Scientist: The surface in question is a sheet face and neighbouring helix on a bacterial HicA family toxin, covered by a 91-residue minibinder.

The target sequence is: MPSLPHLSGAEIIRALERMGFVRLRQRGSHVVLRRGATGCVVPDHREVKVGTLSGILKQAGVSAADFIAGLKN

The starting binder is: DEKYRNIGLVSVRVRFGDEIREERIEAENLSDIADGLARILEEKYGIKVEVKIGRHEDDVYFEAEKGEEIMVIALFDPEKKILTVTITRIN

The predicted pose of the binder on its target:
């Protein structure tokens, strides 16, 4: 399993948006994103723990490998 | 929309953190899905909330909130008859 980087919520959101997710709504510091019938909730915090990012990607149906590959673009 | 009528058996996948639970809802319409989800939230998770139906572009979603503590988002795939539910603790 590839190592996930330490990212801000904003960086995670931008990466997911590049992968085709769109913002559905925001509740406080939590942003809901959707791509078709899948989605996730990202805490828009300055630093998101790797375990939290892992959970976000599972919710989104995005593999860690695909997410990391998307960061390079 | 015809894809949201006479729905039938809906497979429900609920994510709460790392926990995944499989449930089912028999529904004829979107309101039945909302009611079924509210029932699952209360019976399986102790979360007593009203589930609201929303639209985003051409898709339907369901949402619920318990104060500033819990947010629930559910996305429905009418072709596969799958409801993907995410429960998030936000405090």
């Amino acid at each position: 399993m590839p190592s996930l980087p330490h990212l801000s919520g904003a960086e995670i959101i931008r990466a997911l948006e590049r992968m085709g997710f769109v913002r559905l709504r925001q509740r406080g510091s939590h942003v809901v994103l959707r791509r078709g019938a899948t989605g996730c909730v990202v805490p828009d915090h300055r630093e998101v723990k790797v375990g939290t990012l892992s959970g976000i990607l599972k919710q989104a149906g995005v593999s860690a490998a695909d997410f990391i590959a998307g960061l390079k673009n | 929309d015809e894809k949201y009528r006479n729905i039938g058996l809906v497979s429900v996948r609920v994510r709460f953190g790392d926990e995944i639970r499989e449930e089912r809802i028999e529904a004829e319409n979107l309101s039945d899905i909302a009611d079924g989800l509210a029932r699952i939230l209360e019976e399986k998770y102790g979360i007593k909330v009203e589930v609201k139906i929303g639209r985003h572009e051409d898709d339907v979603y369901f949402e619920a909130e318990k104060g500033e503590e819990i947010m629930v988002i559910a996305l429905f795939d009418p072709e596969k008859k799958i409801l993907t539910v995410t429960i998030t603790r936000i405090n």

How are its mutants judged?

Colleague: Structures and outcomes alike are computed, with nothing measured at the bench. Each mutant is compared with the parent, the best design so far.

Scientist: The starting binder has no reliable placement, so its loop residue I90 has no assignable contacts. What do you predict for I90L?

Colleague: Probably stronger engagement, and this becomes the parent. L90 grazes the target's R27 and H30. Leucine's different branching may fit better, though such light contact explains little.

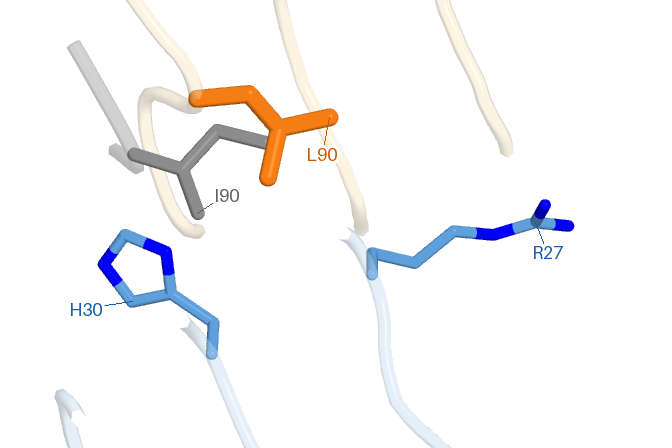
I90L beside target R27 and H30, with the old side chain gray, the new one orange and target residues blue. Each close-up shows one of several predicted models, with close polar atoms joined by dashes; the text follows the consensus of the predictions, so the two can differ.

Scientist: Binder R15 rests on target Q59, F76 brushes target A37, V85 has no steady partner, and L90 skims target R27 and H30. Would you expect R15Q, F76Y, V85M and L90Y to help?

Colleague: No, they should hinder engagement, so the parent stays. The mutant has no dependable placement, and any of the four replacements could be responsible.

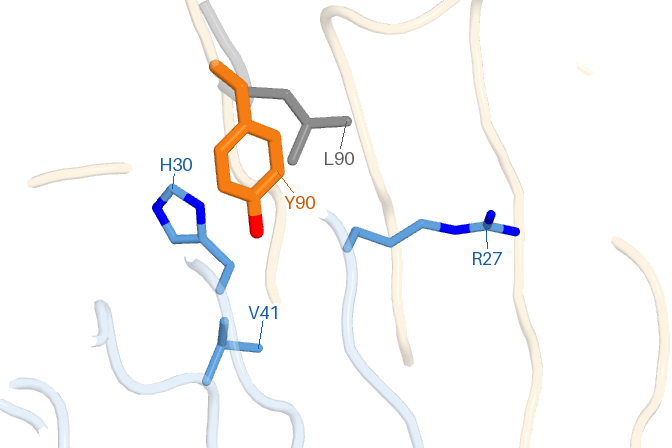
L90Y overlaid on the parent's pose, with target R27, H30 and V41.

Scientist: Binder E65 forms a salt bridge with target R27, while L75 lies against target R34, A37 and T38. Is the mutant with E65K and L75M a stronger binder?

Colleague: No, it's predicted to be weaker, and its position is uncertain. Lysine facing arginine plausibly turns attraction into repulsion, although that effect isn't separated from the methionine's.

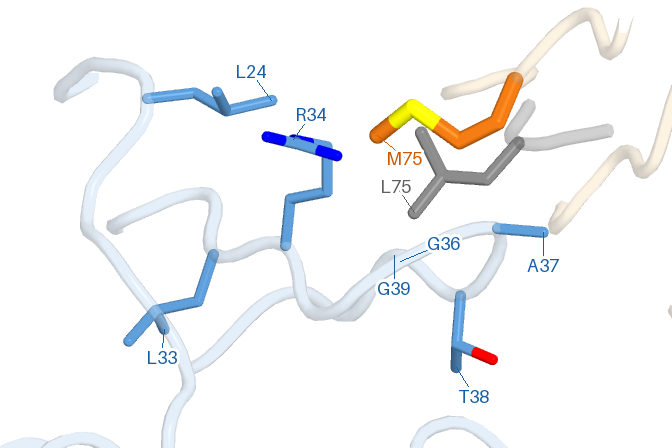
L75M with nearby target residues, including R34, A37 and T38.

Scientist: T88, on the binder's sixth strand, sits against target H30. T88W: keep or toss?

Colleague: Toss; predicted binding worsens. No convincing arrangement emerges, perhaps because tryptophan is too bulky for the space between the sheets.

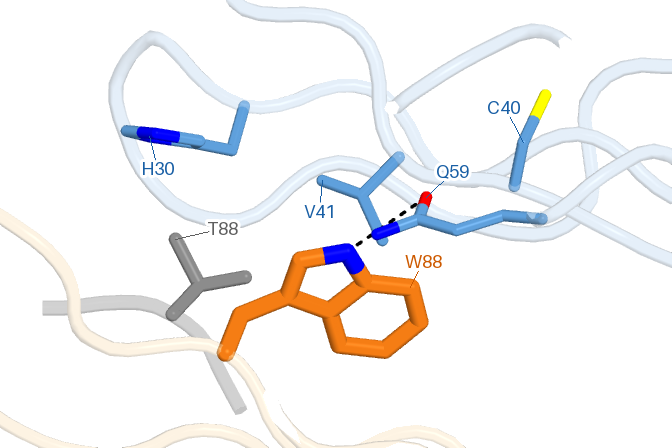
T88W with target H30, C40, V41 and Q59.

Scientist: Does R15K improve binding? That first-strand arginine leans on Q59 in the target's helix.

Colleague: No, it makes modelled binding worse and leaves the placement unresolved. Lysine keeps the positive charge, so arginine's flat end may matter more here than its charge.

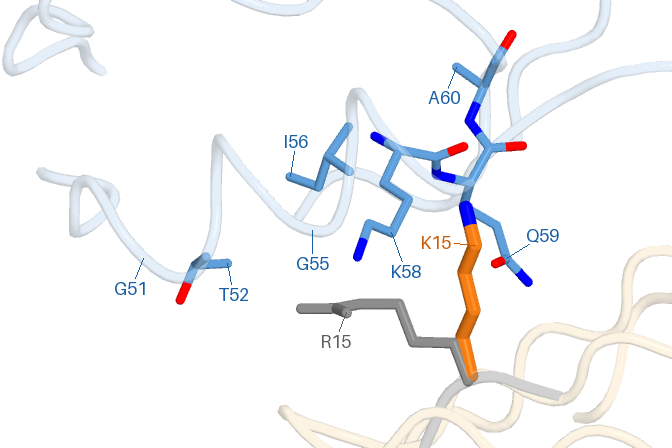
R15K overlaid on the parent's pose, near target G55, K58 and Q59.

Scientist: Binder E57 pairs with the charge of target R34, and T86 touches target V41. What should E57D with T86Q do?

Colleague: Probably no change in engagement, so neither is carried forward. D57 retains the salt bridge. Q86 still touches V41 and hydrogen-bonds to target Q59, while the binder's G67 backbone gains a hydrogen bond to target R27. Such bonds may only repay the cost of displacing water.

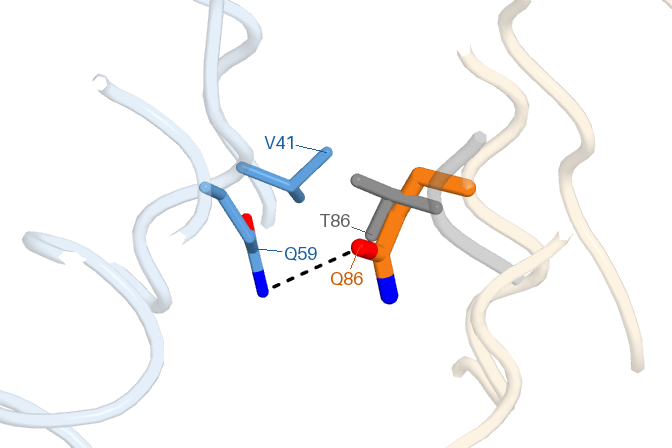
T86Q with target V41 and Q59.

Scientist: E63, on the binder's fourth strand, makes a salt bridge with target R25. Would you expect E63Q to help?

Colleague: No, it should hinder engagement, and the binder loses its clear position. Glutamine is about glutamate's size but neutral, which suggests that the charge opposite R25 matters.

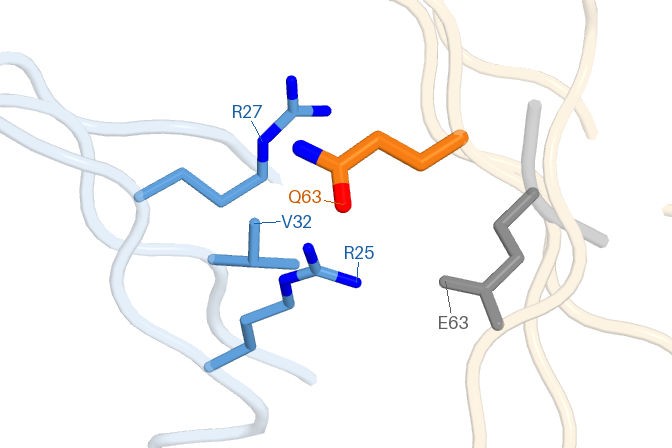
E63Q with target R25, R27 and V32.

Scientist: Binder D59 has a salt bridge to target R34, while loop residue E68 has no lasting contact. Do D59L and E68D make a stronger binder?

Colleague: Yes, far stronger in the prediction, and both enter the parent. L59 lies against target R34 and A37. Binder D58 takes over the salt bridge, L75 loses contact with R34, and D68 has no steady partner here. Leucine may cover the arginine's hydrocarbon stem while neighbouring acids satisfy its charge, but neither replacement is tested alone.

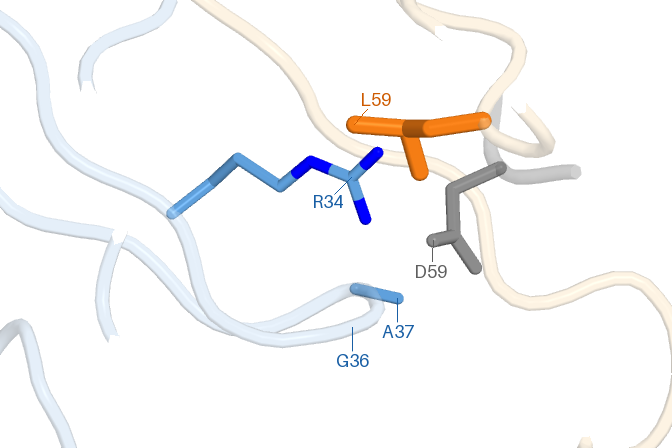
D59L with target R34, G36 and A37.

Scientist: Binder H56 touches target L24 and hydrogen-bonds to target R34 and the R23 backbone. E57 and E63 pair with target R34 and R25 respectively, and L59 covers target R34 and A37. H56F, E57P, L59Y and E63M: keep or toss?

Colleague: Toss; computed binding worsens greatly, with no trustworthy placement. Removing two acids and histidine's hydrogen-bonding groups is a likely cause, though proline's rigidity or tyrosine's bulk could contribute.

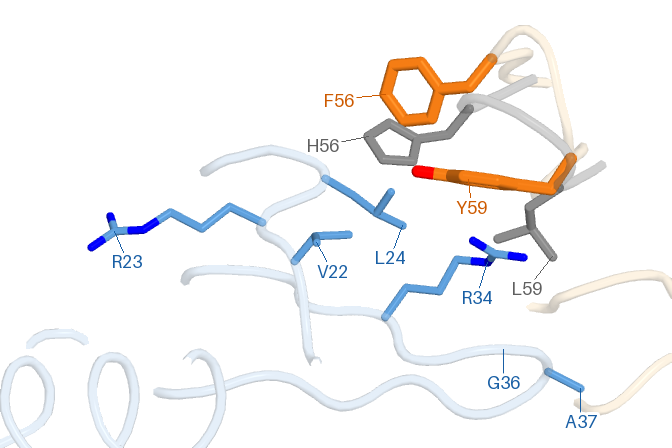
H56F and L59Y near target R23, L24, R34 and A37.

Scientist: Binder I73, on the fifth strand, meets target V32, and L90 now rests on target H30. Does I73V with L90Y improve binding?

Colleague: No, predicted binding is much worse, and the complex is poorly defined. Valine may leave a hydrophobic gap, tyrosine may crowd H30, or both.

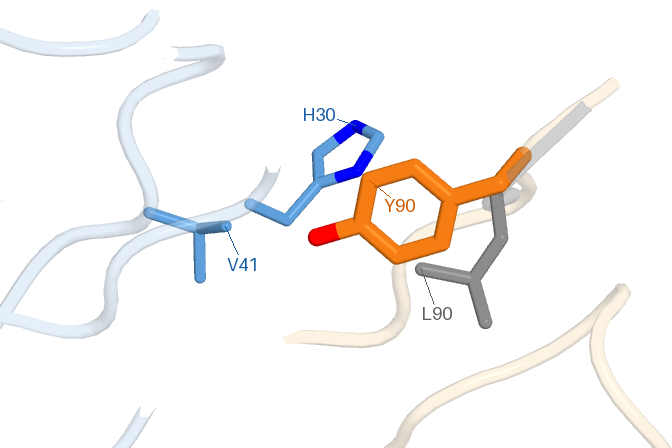
L90Y overlaid on the parent's pose, with target H30 and V41.

Scientist: In this parent, binder R15 lies along target K58 and Q59. What is your prediction for R15F?

Colleague: Probably stronger engagement, and it joins the parent. F15 keeps both contacts, and binder T86 gains contact with target V41. Together with the lysine result, this suggests that a flat group suits the helix surface and that positive charge is unnecessary.

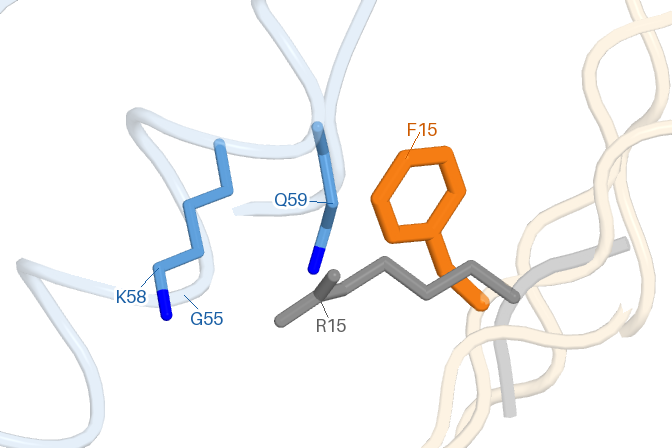
R15F with target G55, K58 and Q59.

Scientist: Binder H56 contacts target R23 and L24, and D68 now has a salt bridge to target R27. M71 covers target R27, V32 and V41, while L90 meets target R27 and H30. Should H56V, D68F, M71D and L90Y help?

Colleague: No, they should hinder engagement severely. No reliable arrangement remains. The set removes a hydrogen-bonding side chain and an acid that pairs with R27, and puts charge against two valines, so several penalties may add up.

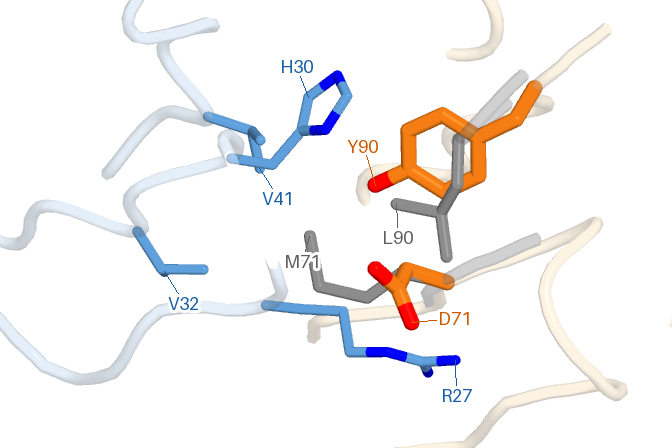
M71D and L90Y overlaid on the parent's pose, with target R27, H30, V32 and V41.

Scientist: Binder E22 and V49 have no steady target contacts, T84 just reaches target A37, and T86 sits on target V41. Is the mutant with E22L, V49A, T84Q and T86I stronger?

Colleague: Yes, it's predicted to be stronger, and all four carry forward. Q84 hydrogen-bonds to the backbone of target G39 and Q59, and I86 spreads over target G39, C40, V41 and Q59. L22 and A49 still lack partners. Binder I73 gains target L24, while E65 loses a salt bridge to target R25. Glutamine's reach and isoleucine's nonpolar surface could explain the gain, though neither is isolated.

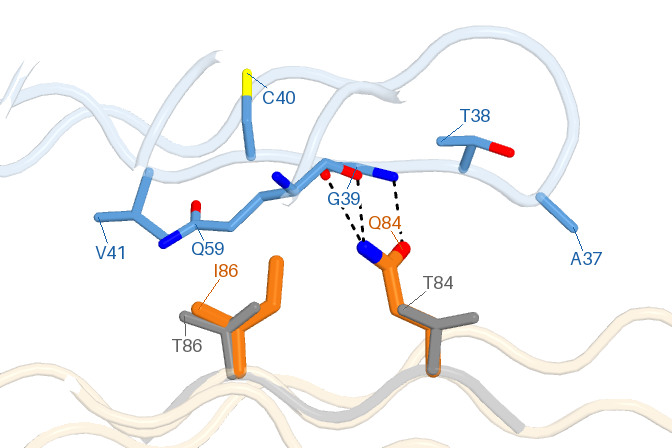
T86I and T84Q near target G39, C40, V41 and Q59.

Scientist: Binder E63 and E65 pair with target R25 and R27 respectively. R89 grazes target H30, and L90 lies on target R27 and H30. E63N, E65Q, R89K and L90S: keep or toss?

Colleague: Toss; expected binding falls sharply. The binder sits differently, and none of the four new residues holds a steady contact. Losing two acids and a hydrophobic side chain probably undermines the parent's arrangement.

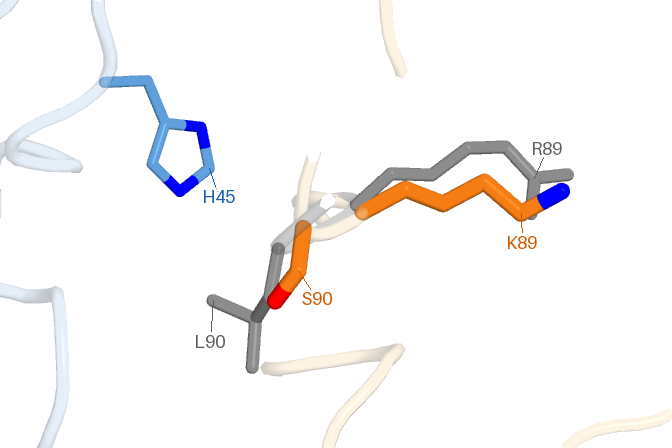
L90S and R89K with target H45, the parent overlaid on the mutant's pose.

Scientist: Binder F15 rests on target Q59, and L75 on target A37 and T38. Does F15H with L75M improve binding?

Colleague: No, it's roughly neutral in the prediction, so the parent stays. H15 keeps Q59, and M75 meets target R34, A37 and G39. Packing is lost between binder E63 and target R25, and between binder I73 and target L24. Histidine is also flat and methionine also nonpolar, so they may be adequate substitutes.

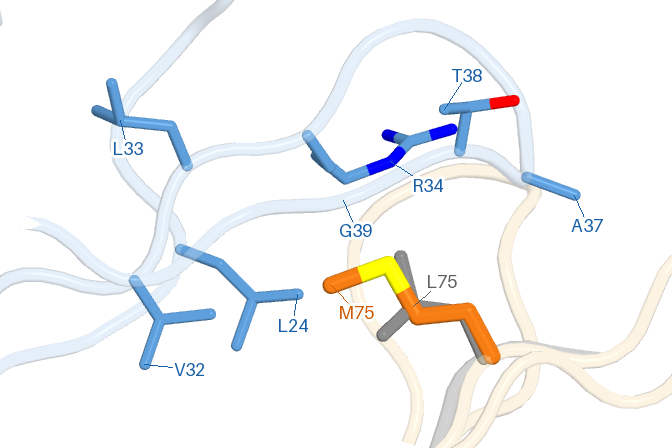
L75M with nearby target residues, including R34, A37, T38 and G39.

Scientist: Binder F76 makes only glancing contact with target A37. What do you predict for F76H?

Colleague: Probably no change in engagement, and it isn't adopted. H76 is just as peripheral, which likely explains the indifference.

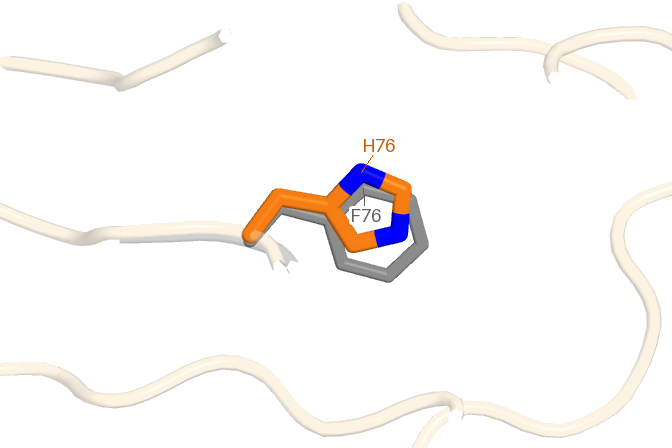
F76H, with no target residue close enough to be drawn.

Scientist: Binder T88 now touches target H30 and V41. Would you expect T88I to help?

Colleague: No, modelled engagement seems unaffected, so threonine stays. I88 keeps both contacts, while binder M71 trades target V32 and V41 for H30. Given the tryptophan result, compact size seems more important here than polarity.

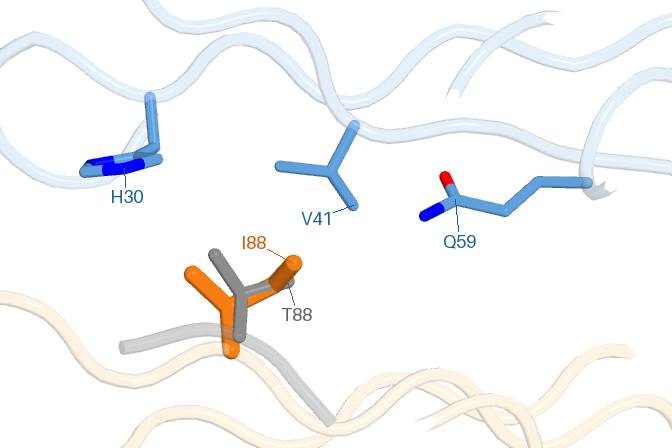
T88I with target H30, V41 and Q59.

Scientist: Which design comes out best overall?

Colleague: The one carrying R15F, E22L, V49A, D59L, E68D, T84Q, T86I and I90L. It is predicted to bind far better than the start, with a confidently modelled interface.

Its sequence is: DEKYRNIGLVSVRVFFGDEIRLERIEAENLSDIADGLARILEEKYGIKAEVKIGRHEDLVYFEAEKGDEIMVIALFDPEKKILQVIITRLN

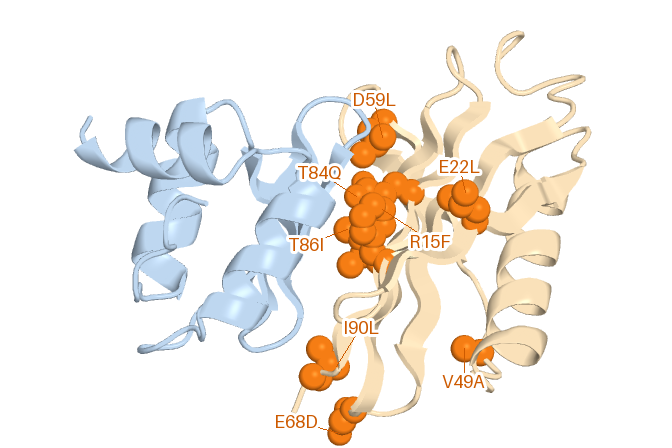
The whole final complex, with the target pale blue, the binder pale orange and side chains that differ from the start as orange spheres.

Scientist: What does this target want from a binder?

Colleague: The predictions favor acids facing its arginines: binder E63 opposite target R25, E65 and D68 opposite R27, and E57 and D58 opposite R34. Binder H56 adds hydrogen bonds to target R34 and the R23 backbone, and Q84 reaches the backbone of target G39 and Q59.

Between these polar contacts, they favor nonpolar packing. Binder Y61, M71, I73 and I86 cover the target's L24, V32 and V41, while binder L59 and L75 flank target A37. Binder position 15 seems to suit a flat ring against the helix, 88 a compact side chain, and 90 leucine beside target R27 and H30.

They argue most directly against neutralizing binder E63, or placing lysine at 15 or tryptophan at 88. Lysine at 65, aspartate at 71 and tyrosine at 90 also look risky, though each appears only alongside other replacements.